Mutations in a minibinder against a peptidase S24/S26A/S26B/S26C domain-containing protein

The target is a peptidase S24/S26A/S26B/S26C domain-containing protein from unclassified Elusimicrobiota.

Target sequence, possibly a single domain: MFVASEDYNDVGLKLDDRLIKRPAATFFLRAAGSEPDADIKDGDLLIVDRAEPPAPGKVIVAVVHGEMLTRRLPPGWREDDGLEVWGVVTFVIRAP

Starting binder, the first baseline: MSLLEILKKLYPKRVERSGIIDLILELFYSEKYEEAFKLAKKKGYNLLMIFAYDGYGVFRRGKMEYFENLDDLIEYLKKQPDKQ

This is the structural model for those sequences.
């Protein structure tokens, strides 16, 4: 059995720091189904930051007709185009 | 050897302290979580919300439904209509 040294024992805390920029605004979602245009696959763990500014090309969680959906924002997307953005997907964790 | 077993052997205290690592272990290695996730998918939910250490949520008709544990979530999901 390998016993890790002090620096590697901190990897979990550093991972949280790298992946969770704003803890009070960050949520963890699991995708139930795929969205190919957003590069989301069934079972993906999504790290979603509700304070991250949406922008074209980003993957977001949208609310459409009372349902949450993942979408990639198109190149011409603007904040006033009527799409309700719930949060920005900042990281995806996937077991292949 | 599973990812969970590897991580617990190498970094036992850090695995217990990290929210992301705990979430990964729960999501990918809990049989009851996988049952709940498959049931949510069958019932037409697009996302399963996970509040690290604090419960689970599903979103429908503009409302987040919160559950403290997987048993409560599963019982709720059983009562929902199948995906149309």
């Amino acid at each position: 059995m390998f016993v890790a040294s002090e620096d590697y024992n901190d990897v979990g805390l550093k991972l949280d720091d790298r992946l969770i920029k704003r803890p009070a605004a960050t949520f963890f979602l699991r995708a139930a189904g795929s969205e190919p245009d957003a590069d989301i696959k069934d079972g993906d763990l999504l790290i979603v930051d509700r304070a991250e500014p949406p922008a074209p090309g980003k993957v977001i969680v949208a609310v459409v007709h009372g349902e949450m959906l993942t979408r990639r924002l198109p190149p011409g997307w603007r904040e006033d185009d009527g799409l309700e953005v719930w949060g920005v997907v900042t990281f995806v964790i996937r077991a292949p | 050897m599973s990812l969970l077993e590897i991580l617990k052997k190498l970094y036992p205290k850090r695995v217990e302290r990290s929210g992301i690592i705990d979430l990964i272990l729960e999501l990918f290695y809990s049989e009851k979580y996988e049952e709940a996730f498959k049931l949510a998918k069958k019932k037409g939910y697009n996302l399963l919300m996970i509040f690290a250490y604090d419960g689970y949520g599903v979103f429908r008709r503009g409302k987040m439904e919160y559950f403290e544990n997987l048993d409560d979530l599963i019982e709720y999901l059983k009562k929902q209509p199948d995906k149309q």

All structures and binding outcomes here are computed predictions, not measurements.

Trial 1. Carrying F59D, the modelled complex appears far less stable than the baseline. Binder Phe59, on strand 2, lies against target Val63, Gly66, Glu67 and Met68, whereas aspartate reaches only Met68. The pose shifts, and binder Ser18 and Gly19 lose their hydrogen bonds to target Asp16. A short, charged side chain probably cannot cover this partly nonpolar patch, and Phe59 stays.

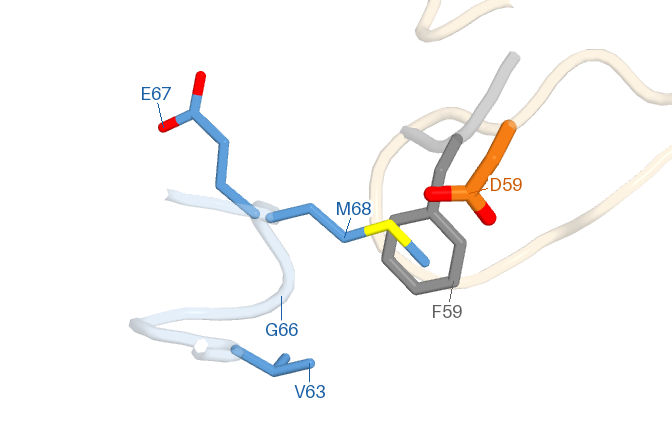
F59D beside target Val63, Gly66, Glu67 and Met68, with the old side chain gray, the new one orange and target residues blue. Here and below, any dashes link polar atoms that lie close in one sampled model; the text follows the consensus of the predictions, so the two can differ.

Trial 2. The R14V+I20V variant is predicted to bind about as strongly as the baseline. Binder loop residue Arg14 only grazes target Asn9, so valine has little to lose there. In binder helix 2, Val20 gives up packing against target Asp16 but keeps the backbone hydrogen bond to it, along with contacts to target Leu19, Ile20 and Phe28. The smaller hydrophobic side chain seems sufficient. Neither mutation is kept.

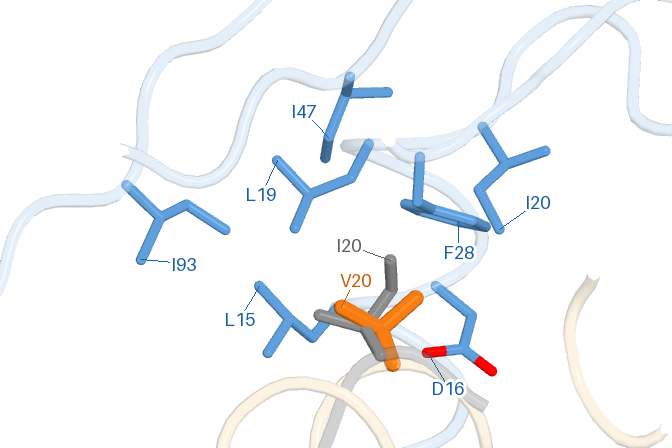
I20V with nearby target residues, including Asp16, Leu19, Ile20 and Phe28.

Trial 3. In this binder, V15K boosts predicted binding. Neither valine nor lysine at this loop position makes a lasting contact with the target, so the contacts do not explain the gain. V15K enters the baseline.

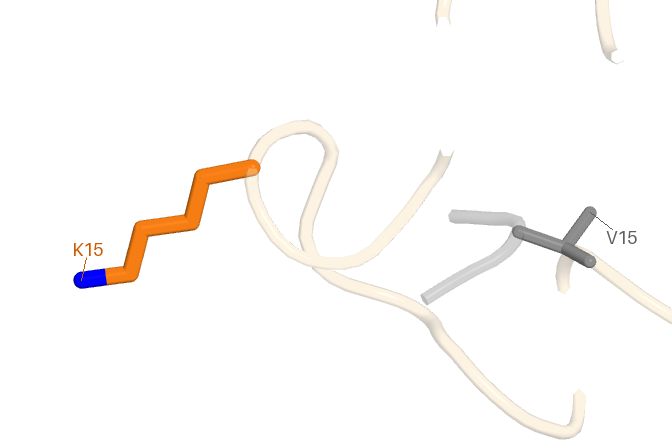
V15K, with the old binder laid onto the new pose and no target residue close enough to draw.

Trial 4. With K15R, the variant is expected to match the baseline as a binder. Arginine preserves the loop's positive charge and, like lysine, finds no steady partner on the target. Lys15 stays.

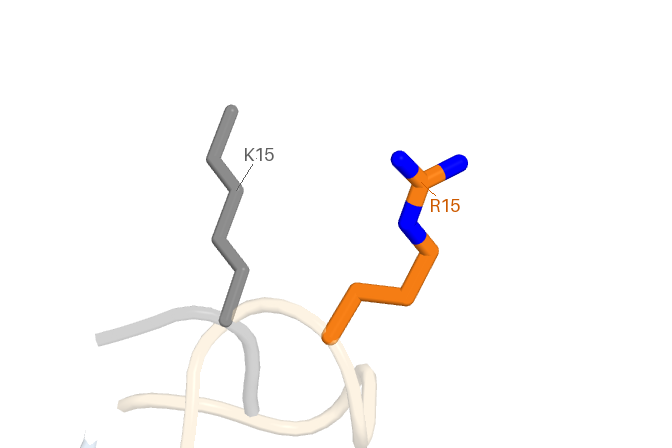
K15R, with no target residue near enough to show.

Trial 5. Carrying Y11N, the modelled complex appears as stable as the baseline. Binder Tyr11 rests against target Asn9, a loop-to-loop contact that the shorter asparagine does not maintain. That contact seems to contribute little, and the baseline is unchanged.

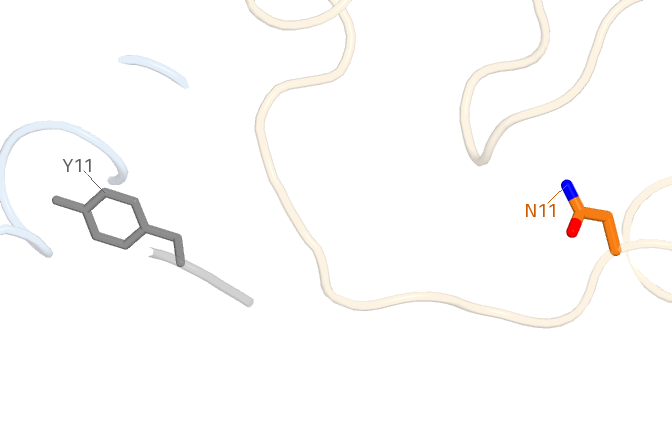
Y11N, with the old binder overlaid on the new pose and no target residue in range.

Trial 6. The Y33F+L47F variant is predicted to bind more strongly than the baseline. In binder helix 3, residue 33 packs against target Arg30 with or without its hydroxyl. On binder strand 1, Leu47 touches target Leu29, Ala31, Val61 and Met68; Phe47 lets go of Val61 but adds Leu46, Leu69 and Thr70. Elsewhere, hydrogen bonding to target Asp16 passes from binder Ser18 and Gly19 to the Ile21 backbone. The ring at 47 plausibly fills the largely hydrophobic site better, although neither mutation is tested alone. Both join the baseline.

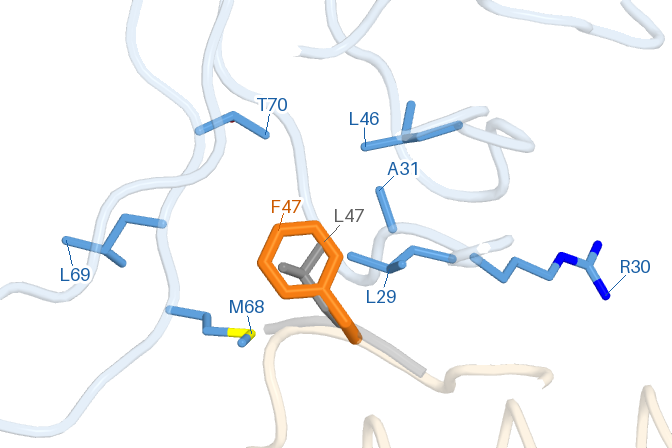
L47F among target residues including Leu29, Ala31, Leu46, Met68, Leu69 and Thr70.

Trial 7. In this binder, R17K+L48I leaves predicted binding about the same. Binder loop residue 17 loses its contact with target Leu13. On binder strand 1, Ile48 retains the backbone hydrogen bond with target Arg30, and Met49 gains a contact with target Phe27. Isoleucine suits strands, which may be why it is tolerated. Neither mutation is carried forward.

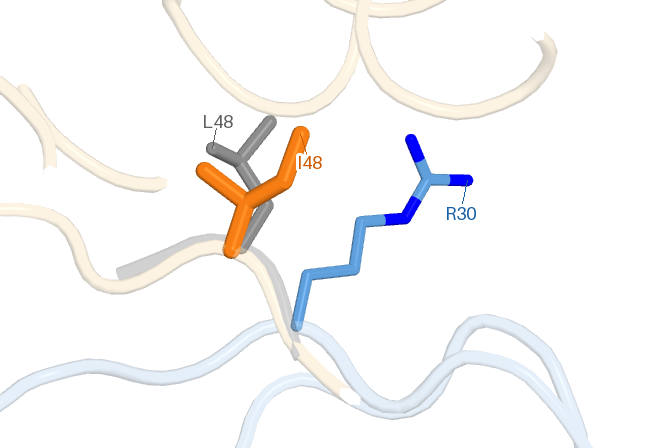
L48I next to target Arg30.

Trial 8. If R17K goes ahead alone, the predicted result is a match for the baseline. The binder's Arg17 leans on target Leu13, while lysine here meets target Asn9 instead. This loop position does not seem to depend on a particular partner, and Arg17 remains.

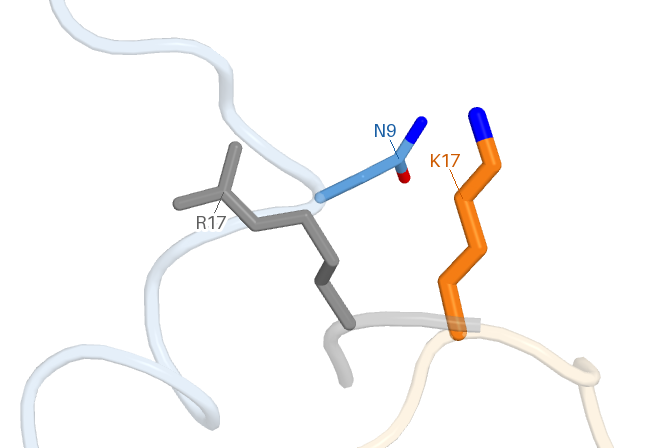
R17K near target Asn9, with the old binder laid onto the new pose.

Trial 9. With I20V alone, the computed complex looks as stable as the baseline. Binder Val20 keeps the backbone hydrogen bond to target Asp16 and the contacts with target Ile20 and Phe28, and also packs against Asp16. As in trial 2, isoleucine's extra carbon seems dispensable. The mutation is not adopted.

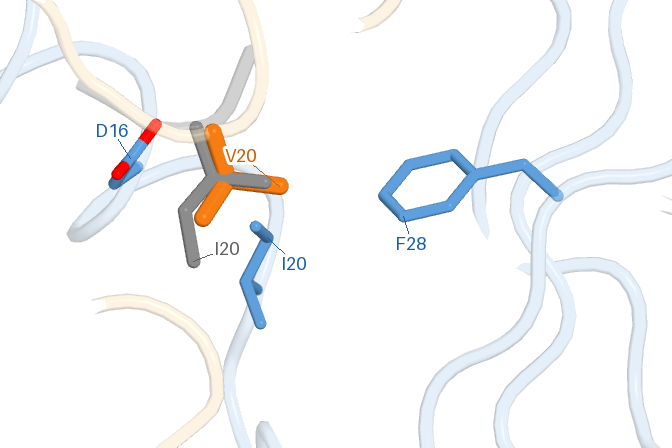
I20V beside target Asp16, Ile20 and Phe28.

Trial 10. The F37V variant is predicted to bind less strongly than the baseline. From binder helix 3, Phe37 spans target Arg30, Ala31, Ala32 and Gly43, but valine reaches only Arg30. Alanine and glycine project little from a surface, so a large side chain is probably needed to meet them. Phe37 stays.

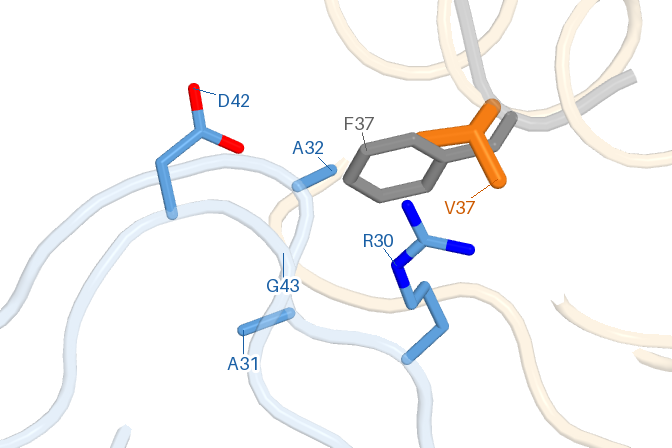
F37V facing target Arg30, Ala31, Ala32, Asp42 and Gly43.

Trial 11. In this binder, F59K sharply reduces predicted binding. Lysine holds on to target Met68 but loses Val63, Gly66 and Glu67, just as aspartate does. Binder Phe28 also loses its contact with target Leu29 and its backbone hydrogen bond to target Arg30. Both charges fare badly at 59, which suggests that the broad nonpolar ring is what matters. Phe59 is retained.

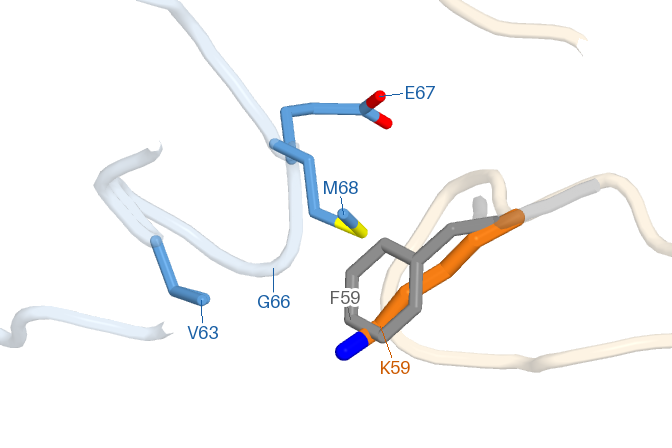
F59K beside target Val63, Gly66, Glu67 and Met68.

Trial 12. Set against L48P, the baseline is expected to remain the better binder. Binder Pro48 still shares a backbone hydrogen bond with target Arg30, but binder helix 2 loosens: Ile20 leaves target Ile20, Ile24 leaves target Leu45, and Phe28 loses its hydrogen bond to target Arg30. Proline has a constrained backbone and no amide hydrogen, so it may distort the strand pairing. The mutation is dropped.

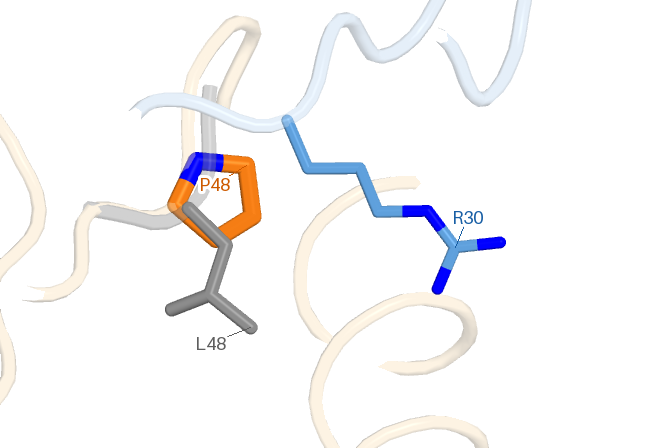
L48P next to target Arg30.

Trial 13. Carrying F28H, the modelled complex appears as stable as the baseline. Binder Phe28, in helix 2, contacts target Phe28, Leu29, Arg30 and Leu45 and makes a backbone hydrogen bond to Arg30. Histidine keeps only the packing against Arg30 and Leu45, and binder Phe47 loses touch with target Leu46. The reduced set of contacts is apparently enough, but the baseline does not change.

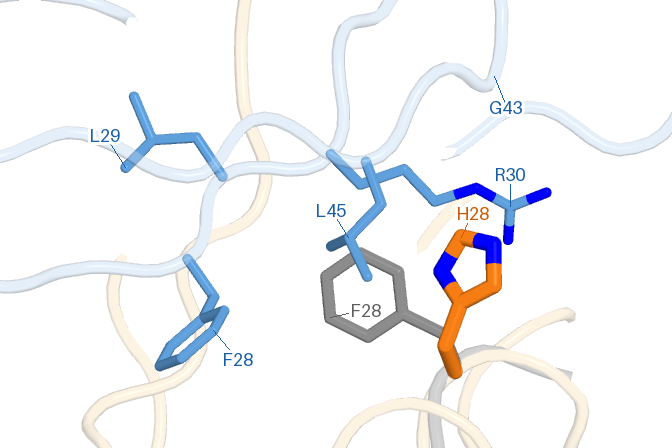
F28H among target Phe28, Leu29, Arg30, Gly43 and Leu45.

Trial 14. The I20M variant seems, by prediction, to bind about as strongly as the baseline. Binder Met20 reproduces the backbone hydrogen bond to target Asp16 and the packing against target Ile20 and Phe28. Isoleucine, valine and methionine all serve, perhaps because each is nonpolar and the hydrogen bond needs no particular side chain. The binder keeps Ile20.

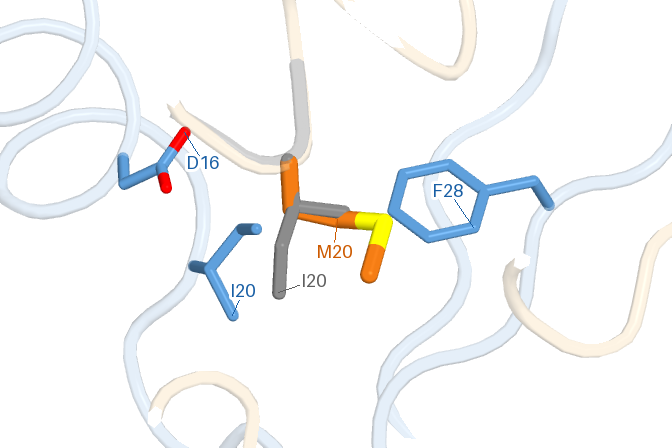
I20M beside target Asp16, Ile20 and Phe28.

Trial 15. In this binder, F28L boosts predicted binding. Binder Leu28 retains only the packing against target Arg30 and Leu45. Elsewhere, binder Arg17 gains a contact with target Tyr8, while binder Ile20 parts from target Ile20. Histidine has the same partners at 28 without any gain, so those contacts alone do not explain the result; a nonaromatic, hydrophobic side chain may simply fit better. F28L enters the baseline.

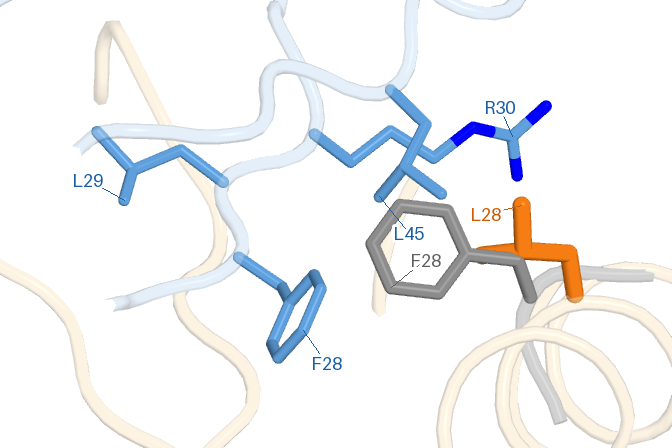
F28L among target Phe28, Leu29, Arg30 and Leu45.

Trial 16. If F37S goes ahead, the baseline is predicted to be the better binder. Serine only brushes target Arg30 and Ala32, where the binder's ring covers both along with Ala31 and Gly43. Binder Arg17 also loses target Tyr8. Small nonpolar and small polar replacements both fall short, pointing to a need for size and reach. Phe37 stays.

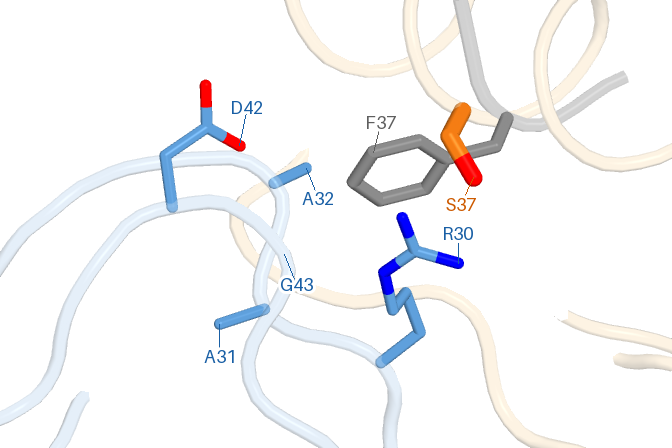
F37S facing target Arg30, Ala31, Ala32, Asp42 and Gly43.

Trial 17. Carrying F47I, the modelled complex appears less stable than the baseline. Binder Ile47 makes only glancing contact with target Phe28 and Leu29, giving up the broad site that phenylalanine occupies. The pose shifts, and although new contacts form elsewhere, binder Ile21 loses its hold on target Asp16. A shorter side chain that branches near the backbone probably cannot fill the site. Phe47 is retained.

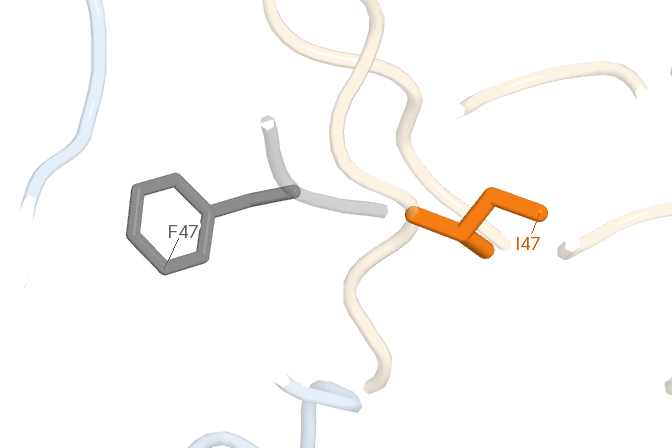
F47I, with the old binder overlaid on the new pose and no target residue close enough to draw.

Trial 18. The L48A+R61Q variant is predicted to bind far less strongly than the baseline. Binder Ala48 keeps the backbone hydrogen bond with target Arg30, and binder loop residue Gln61 keeps the one with target Gly66 while adding another to Glu67. These local contacts do not explain the drop. The pose does shift, separating binder Arg17 from target Tyr8 and binder Ile21 from target Asp16. Alanine may support strand 1 less well than leucine or isoleucine, but either mutation could be responsible. Both are dropped.

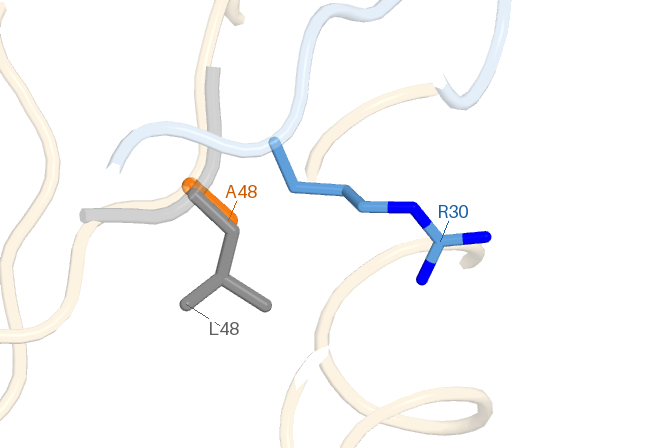
L48A next to target Arg30.

Trial 19. With E34V, the variant is expected to match the baseline as a binder. Valine removes the salt bridge from Glu34, in binder helix 3, to target Arg30, and binder Ile20 loses contact with target Phe28. The bridge seems to add little, as is common for charge pairs that compete with water. Glu34 stays.

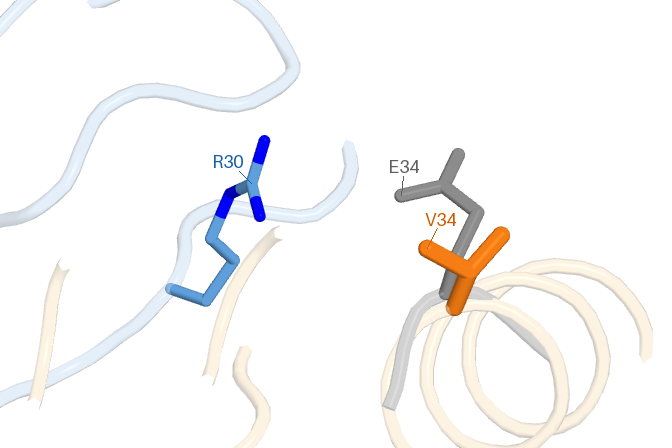
E34V near target Arg30.

The best design is the baseline set in trial 15. It carries V15K+F28L+Y33F+L47F and is predicted to bind far better than the starting binder, with a confidently modelled interface.

Final sequence: MSLLEILKKLYPKRKERSGIIDLILELLYSEKFEEAFKLAKKKGYNFLMIFAYDGYGVFRRGKMEYFENLDDLIEYLKKQPDKQ

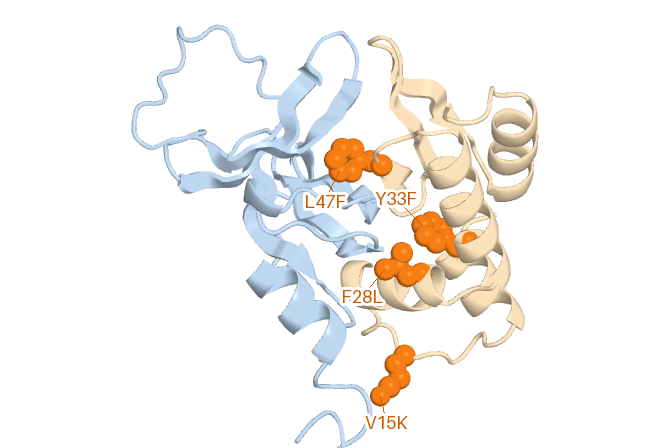
The whole final complex, with the target pale blue, the binder pale orange and side chains that differ from the start as orange spheres.

Against this target, the predictions favor backbone pairing surrounded by large hydrophobic side chains. Binder Asn46, Leu48 and Ile50 pair with the backbone of target Ala32, Arg30 and Phe28, while binder Arg61 and Gly62 hold target Gly66. Phenylalanine is the preferred residue among those tried at binder position 37, over target Arg30 to Ala32 and Gly43; at 47, against target Leu29, Ala31, Leu46 and Met68 to Thr70; and at 59, over target Val63 and Gly66 to Met68.

Elsewhere on the binder, the predictions favor leucine at 28 and lysine or arginine at 15, though position 15 makes no steady target contact. Position 20 accepts several nonpolar side chains, and positions 11, 14, 17 and 34 tolerate the replacements tried. The predictions disfavor a charge at 59, a small side chain at 37, isoleucine at 47, proline at 48 and the combination L48A+R61Q.